The starting design is an antibody Fv against a HIT domain-containing protein from Methanomicrobiales, which it meets mainly through its heavy-chain loops. Every structure and outcome here comes from prediction; nothing has been measured.

Target: MLLANDLAYARFDLYPVSPGHLLLIPFRHVASFFEATEAEQAALLSLVHDARRLLDERYAPDGYNIGVNIGAAAGQSVMHLHVHVIPRYVGDMEDPKGGVRGVIPGRRGY

Starting design: VH: EVQLVESGGGLVQPGGSLRLSCAASGFTIRYYTMHWVRQAPGKGLEWVASIFGSGSIKYYADSVKGRFTISADTSKNTAYLQMNSLRAEDTAVYYCAREYVDEDFDIRYYWGQGTLVTVSS VL: DIQMTQSPSSLSASVGDRVTITCRASQSISSLLAWYQQKPGKAPKLLIYSTDILESGVPSRFSGSRSGTDFTLTISSLQPEDFATYYCQQLPSSRPLTFGQGTKVEIK

Modelled complex:
Amino acid sequence: MLLANDLAYARFDLYPVSPGHLLLIPFRHVASFFEATEAEQAALLSLVHDARRLLDERYAPDGYNIGVNIGAAAGQSVMHLHVHVIPRYVGDMEDPKGGVRGVIPGRRGY
Amino acid sequence: EVQLVESGGGLVQPGGSLRLSCAASGFTIRYYTMHWVRQAPGKGLEWVASIFGSGSIKYYADSVKGRFTISADTSKNTAYLQMNSLRAEDTAVYYCAREYVDEDFDIRYYWGQGTLVTVSS
Amino acid sequence: DIQMTQSPSSLSASVGDRVTITCRASQSISSLLAWYQQKPGKAPKLLIYSTDILESGVPSRFSGSRSGTDFTLTISSLQPEDFATYYCQQLPSSRPLTFGQGTKVEIK
């Protein structure tokens, strides 16, 4: 496991939306970012920086979306906290303006 | 068992067109980057194009930009290389390759057997 | 773009010889390098990935190493089936993907 620290580790998403789509996961079984300890939240953020460095080196993406699904209403299907790091590439969709606003289809634009 | 089978090669005149296919089995191409790499007779390996899934994340070598188009049909689990305005220097064996990344983030390429394209009068 | 300079372009050797092939990257690529063996009329066969990890089924006489941007493939005791052309490849941190020019290993 090349990408980890004391409290969290990374793995590739089994169903990536883009090349290099990573999941950052605390070792402790916790469902919500809001139930993670301050130390775990700090470890996850440190791991985001490490993930970006690895992805910059290996995939040279043009941008990133970072997000968490918390609760079934937000699409959480596995009750173990995942932080998504999604590399983005120029041309990967027709009009990316709005970014994470697209979690509700049709509401991305403004 | 992972397999890649290229097809569609043959003899074509300069200025002509061919479409190569890379039929994949044992994995779903939707979640992987696929590559075309060619080798002219007696020469080394040259990357041609790459695609992720069936989407718009595509890349081309400068030598083929504007002439070749990579695509994929995930319902058929097949990648394609449309080759237009063919030139004698495009004569090569064309391989498709699957990019695989393991849980230790080590990256490997697995290759098909290739299909021969000959561009000649 | 990262360029891979492979040397020598060819070499002659006898069965049992120790053979060394070198690839130099034009800039740092970390450990992101693979070695392939190719026989006439066949697809490239993966030997080593991530500098020094042997692919399954590859004999232990093959090994890889690194010093900075210089990578080495070593065959400790050349066997008759090892007469082939060898290529290095920089892994996907680069677009385009880049290969060394190849080293043909021939019977002396």

Numbering runs sequentially along each chain. Antibody residues are marked heavy or light, and all others are the target's.

In CDR-H3, heavy Phe105 nestles among Leu3, Ala10, Phe12, Leu22 and Leu54, while heavy Val101 leans on Phe12. Heavy Tyr31 (CDR-H1) and heavy Phe52 (CDR-H2) cover the Tyr15–Pro19 loop, and heavy Ser56 and heavy Ile57 reach the loop around Asp92. The light chain meets a helix at Arg58.

Q: What does heavy p.Phe105Tyr + light p.Pro92Lys + light p.Ser94Phe do?

A: Predicted affinity decreases. Heavy Tyr105 hydrogen-bonds to the Ala10 backbone but leaves Leu3, Leu22 and Leu54, perhaps because a hydroxyl suits that greasy patch poorly. In CDR-L3, light Lys92 gains a salt bridge to Glu57 and light Phe94 meets Tyr59, without a net benefit.

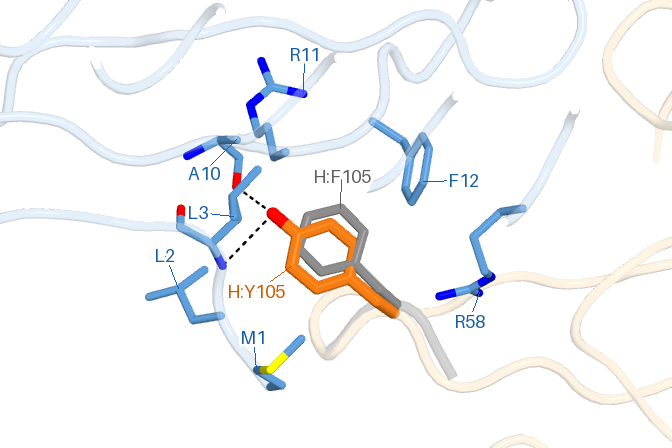
Heavy p.Phe105Tyr near Leu3, Ala10 and Phe12, with the old side chain gray, the new one orange and the target blue. Each close-up shows one of several predicted models, with close polar atoms joined by dashes; a bond that most other predictions lack is treated as absent in the text.

Q: How about heavy p.Ser56Asp + heavy p.Asp102Glu + light p.Ser93Asn?

A: This is expected to hurt badly, and no reliable pose emerges. Both serines had made hydrogen bonds: heavy Ser56 to the Gly91 and Asp92 backbone, light Ser93 to the Arg58 backbone. A new carboxylate may repel Asp92.

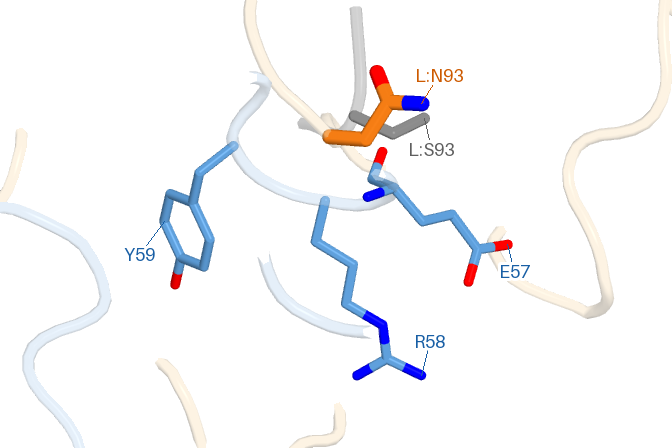
Light p.Ser93Asn near Arg58, overlaid on the earlier pose.

Q: And heavy p.Ile57Phe + light p.Pro92Leu + light p.Arg95Asp?

A: The modelled interface deteriorates sharply, leaving the placement uncertain. Heavy Ile57 had fitted against Ser18, Pro19, Tyr89 and Asp92, where a ring might be too bulky.

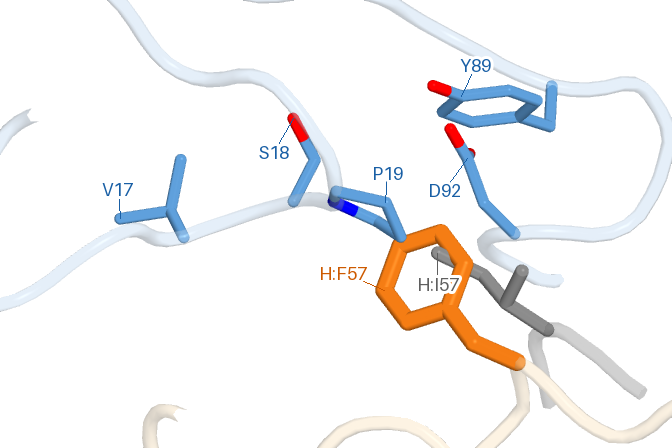
Heavy p.Ile57Phe near Pro19, Tyr89 and Asp92.

Q: What comes of heavy p.Tyr31Phe + heavy p.Phe52Met + heavy p.Val101Tyr?

A: Expect a much weaker binder, with no dependable pose. Contacts with the Tyr15–Pro19 loop and Phe12 are altered together, so the cause cannot be isolated.

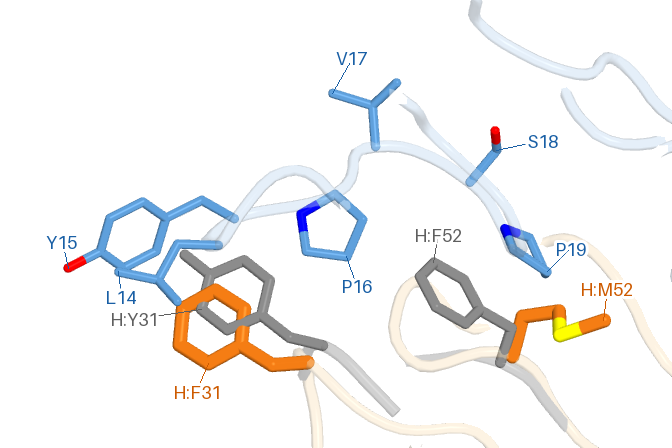
Heavy p.Tyr31Phe + heavy p.Phe52Met along Leu14–Pro19, overlaid on the earlier pose.

Q: How does heavy p.Tyr31Asn + heavy p.Tyr59Gln + heavy p.Phe105His fare?

A: Predicted affinity falls steeply, and the model cannot place the antibody with confidence. Three large aromatics become more polar, plausibly weakening hydrophobic packing at Pro16 and Phe12.

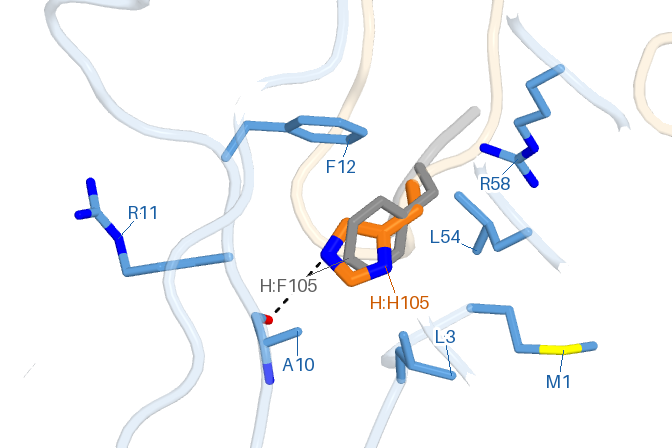
Heavy p.Phe105His near Leu3, Phe12 and Leu54.

Q: What about heavy p.Ser56Phe + heavy p.Ile107Glu + light p.Leu32Trp?

A: Predicted affinity is about unchanged, so the starting design stays. Heavy Phe56 trades hydrogen bonds for packing against Asp92 and Met93. Light Trp32 keeps the Arg58 contact and adds Met1 and Glu57.

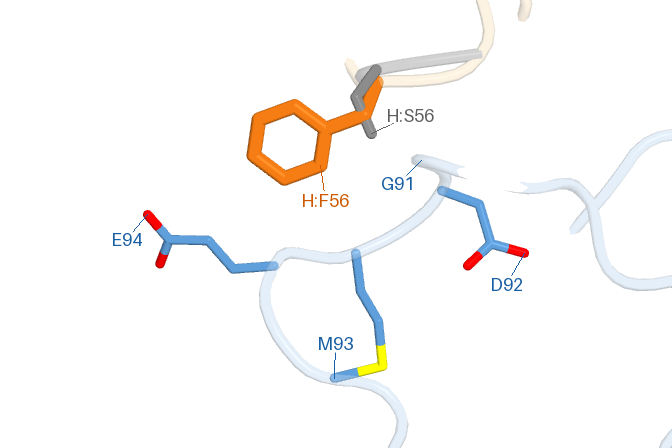
Heavy p.Ser56Phe beside Asp92 and Met93.

Q: What happens with light p.Leu32Tyr + light p.Ile53Lys + light p.Ser93Asn?

A: The modelled interface deteriorates greatly. Light Leu32 and light Ser93 had both engaged Arg58, but the new pose is too uncertain to explain the loss.

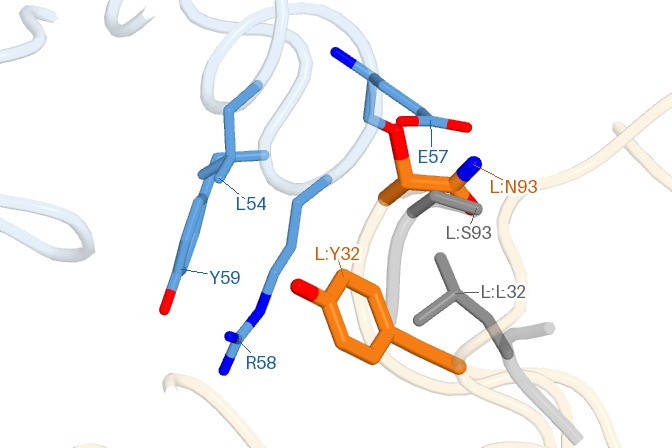
Light p.Leu32Tyr + light p.Ser93Asn around Glu57 and Arg58.

Q: And heavy p.Tyr31Gly + heavy p.Phe105Tyr + light p.Pro92Arg?

A: This is expected to bind far more weakly, and its placement is unreliable. Glycine removes the ring that covered Tyr15 and Pro16, while heavy position 105 again acquires a hydroxyl. Either could contribute.

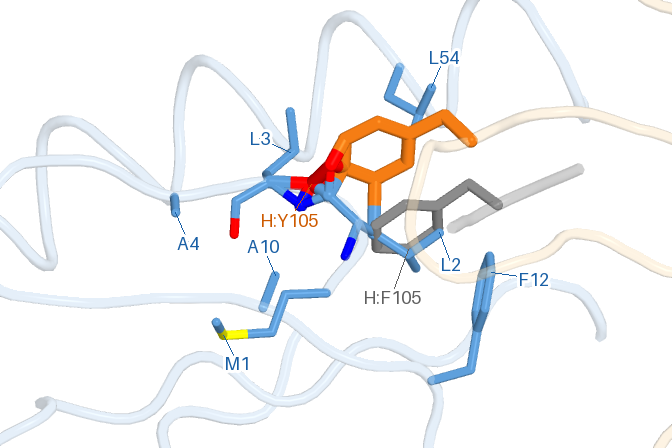
Heavy p.Phe105Tyr near Leu3, Phe12 and Leu54.

Q: What does heavy p.Phe52Tyr + heavy p.Glu99Thr + light p.Ser30Asn bring?

A: A large drop in predicted affinity, with no trustworthy pose. Heavy Phe52 had lain along Pro16–Pro19 while the other two only grazed the helix, making its substitution a suspect, though unproven.

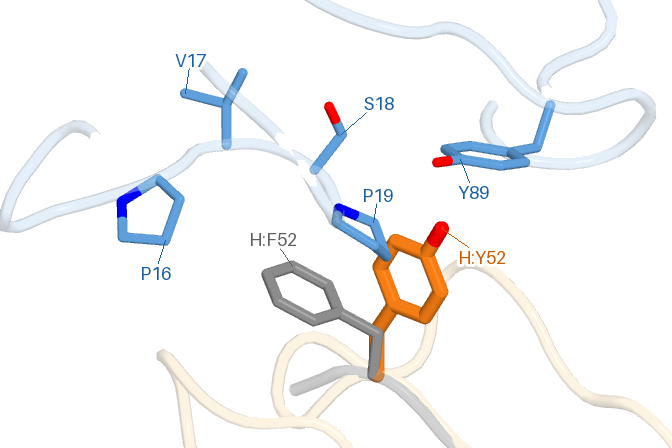
Heavy p.Phe52Tyr along Pro16–Pro19, overlaid on the earlier pose.

Q: How about heavy p.Tyr31Leu + heavy p.Val101Leu + light p.Arg95Gln?

A: It is expected to hurt considerably, and the pose is unresolved. The leucines are hydrophobic but may be the wrong shape for Tyr15, Pro16 and Phe12.

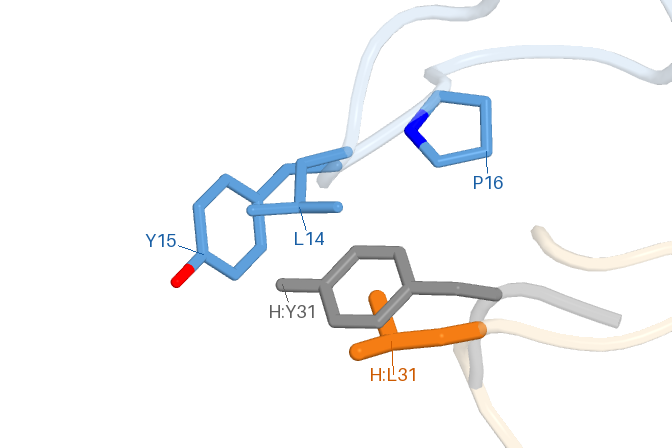
Heavy p.Tyr31Leu near Tyr15 and Pro16, overlaid on the earlier pose.

Q: What comes of heavy p.Ser56Arg + heavy p.Ile57Leu + heavy p.Glu103Asp?

A: The modelled interface improves, and all three substitutions carry forward in the best design so far. Heavy Arg56 exchanges serine's hydrogen bonds for packing along Asp92, Met93 and Glu94. Its positive charge may suit this acidic loop, although no salt bridge appears. Heavy Leu57 keeps Pro19 and Tyr89 but releases Ser18 and Asp92, and heavy Asp103 now brushes Met1. No single substitution can claim the gain.

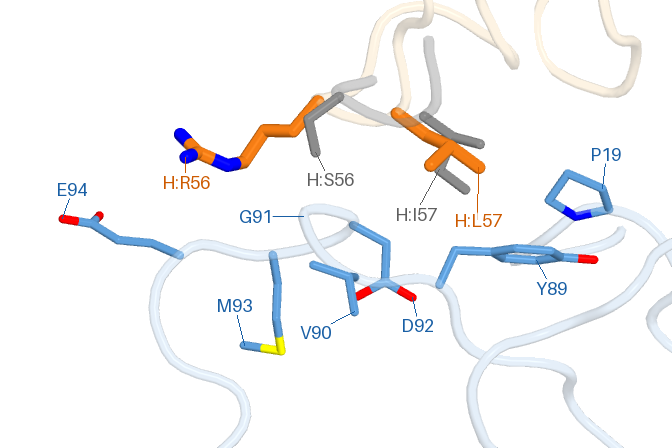
Heavy p.Ser56Arg + heavy p.Ile57Leu near Pro19 and Tyr89–Glu94.

Q: What about heavy p.Ile107Val + light p.Asp52Ser + light p.Pro92Lys?

A: Predicted affinity increases, making this the best design so far, with all three retained. Their own contacts explain little: heavy Val107 rests on Arg58 as isoleucine did, light Ser52 has no steady partner, and light Lys92 skims the helix.

The larger changes lie elsewhere, suggesting that CDR-H3 resettles. Heavy Glu99 forms a salt bridge with Arg58, and heavy Asp103 meets Arg11 and hydrogen-bonds to the Phe12 backbone. In exchange, heavy Phe105 loses its Ala10 contact and its hydrogen bond to Arg58, and light Ser30 its bond to Glu57.

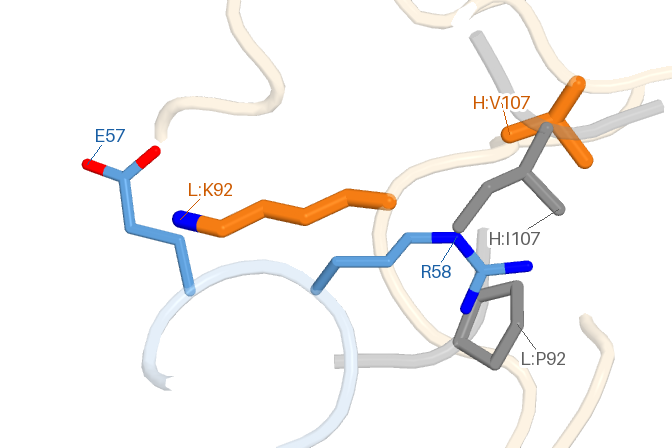
Heavy p.Ile107Val + light p.Pro92Lys beside Glu57 and Arg58.

Q: How does heavy p.Phe105Tyr + light p.Leu91Thr + light p.Ser94Phe fare?

A: It is expected to be a weaker binder than the best design so far. Heavy Tyr105 loses Phe12 and Leu22, echoing its shift in the first round. Light Phe94 gains Pro19 and Tyr59, apparently too little to compensate.

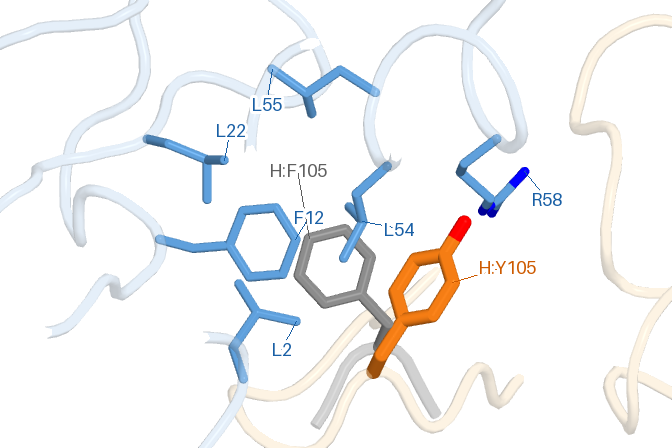
Heavy p.Phe105Tyr near Phe12, Leu22 and Leu54.

Q: And heavy p.Ile29Leu + light p.Leu32Phe + light p.Ser94Phe?

A: Predicted affinity decreases. Light Phe94 lies against Tyr59, where serine only grazed Arg58, and light Phe32 brushes Glu57. Heavy Leu29 has no steady target contact. These contacts do not explain the decline.

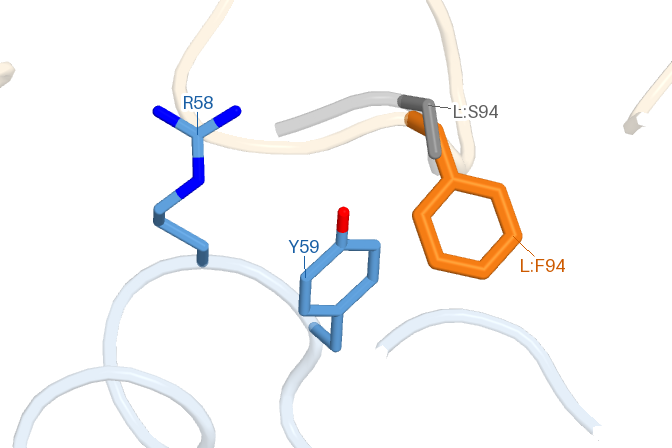
Light p.Ser94Phe beside Arg58 and Tyr59.

Q: What happens with heavy p.Tyr100Thr + light p.Leu32Phe + light p.Ser94Phe?

A: This round is expected to hurt. Light Phe94 again reaches Tyr59, and the other two make no steady target contact before or after. The cost may lie in loop shape, which the contacts cannot confirm.

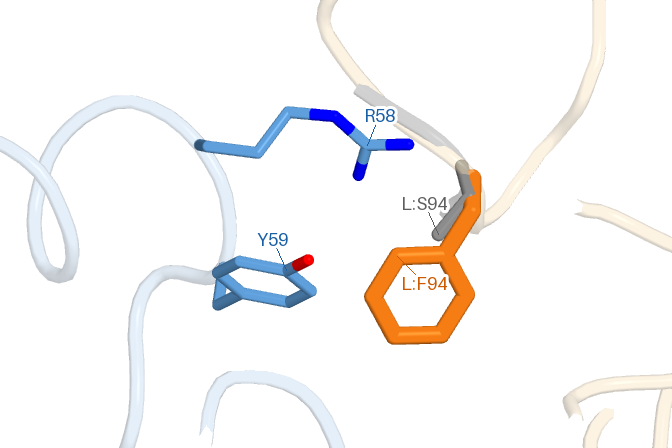
Light p.Ser94Phe with Arg58 and Tyr59.

Q: What does heavy p.Phe52Trp + heavy p.Asp103Asn + light p.Ser94Ala do?

A: The modelled interface deteriorates. Heavy Trp52 covers the same Pro16–Pro19 stretch as phenylalanine. Heavy Asn103 keeps Arg11 and Phe12 but loses a backbone hydrogen bond with Leu2. That loss, or the missing negative charge beside Arg11, may outweigh new hydrogen bonds to Arg58 elsewhere.

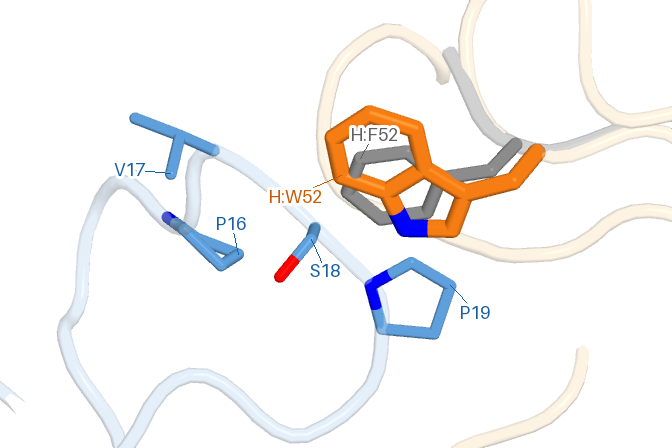
Heavy p.Phe52Trp along Pro16–Pro19.

Q: How about heavy p.Thr33Ser + heavy p.Phe52Trp + heavy p.Asp104Thr?

A: Predicted affinity drops sharply. Heavy Trp52 keeps its loop contacts, and heavy Ser33 loses a faint touch on Pro19. Heavy Asp104 had hydrogen-bonded to the backbone of Met1 and Leu2, whereas threonine manages only a backbone bond with Met1. A looser hold on the target's N-terminus is a plausible cause.

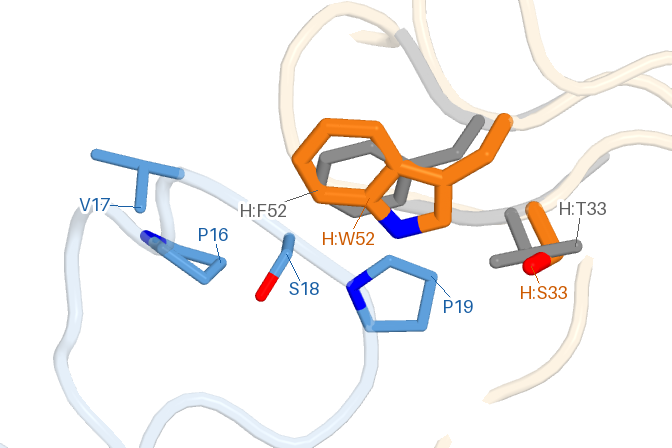
Heavy p.Thr33Ser + heavy p.Phe52Trp near Pro16–Pro19.

The overall best comes from round twelve and carries heavy p.Ser56Arg + heavy p.Ile57Leu + heavy p.Glu103Asp + heavy p.Ile107Val + light p.Asp52Ser + light p.Pro92Lys. Its interface is confidently modelled, and it is expected to be a much stronger binder than the start.

Final design: VH: EVQLVESGGGLVQPGGSLRLSCAASGFTIRYYTMHWVRQAPGKGLEWVASIFGSGRLKYYADSVKGRFTISADTSKNTAYLQMNSLRAEDTAVYYCAREYVDDDFDVRYYWGQGTLVTVSS VL: DIQMTQSPSSLSASVGDRVTITCRASQSISSLLAWYQQKPGKAPKLLIYSTSILESGVPSRFSGSRSGTDFTLTISSLQPEDFATYYCQQLKSSRPLTFGQGTKVEIK

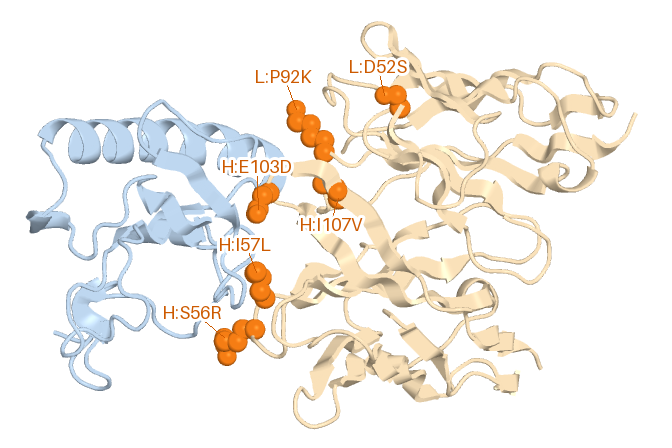
The final complex, with the target pale blue, the binder pale orange and the substituted side chains as orange spheres.

What this target wants has to be inferred, since the substitutions came in groups. The predictions favor phenylalanine at heavy 105 for the hydrophobic patch of Leu2, Phe12, Leu22 and Leu54, with compact heavy Val101 alongside. They favor the rings of heavy Tyr31 and heavy Phe52 over the Tyr15–Pro19 loop, an aliphatic residue at heavy 57, and a long, positive side chain at heavy 56 along Asp92–Glu94. Acidic residues supply the polar anchors: heavy Glu99 for Arg58, heavy Asp103 near Arg11 and Phe12, and heavy Asp104 for the N-terminal backbone. Heavy Val107 also rests on Arg58, and light Arg95 hydrogen-bonds to the Tyr59 and Ala60 backbone.

The predictions disfavor designs that put a polar ring at heavy 105, replace heavy Tyr31 or heavy Phe52, or neutralize those acids. Extra bulk at light 32 or light 94 can add contacts, yet no design carrying it shows a predicted gain.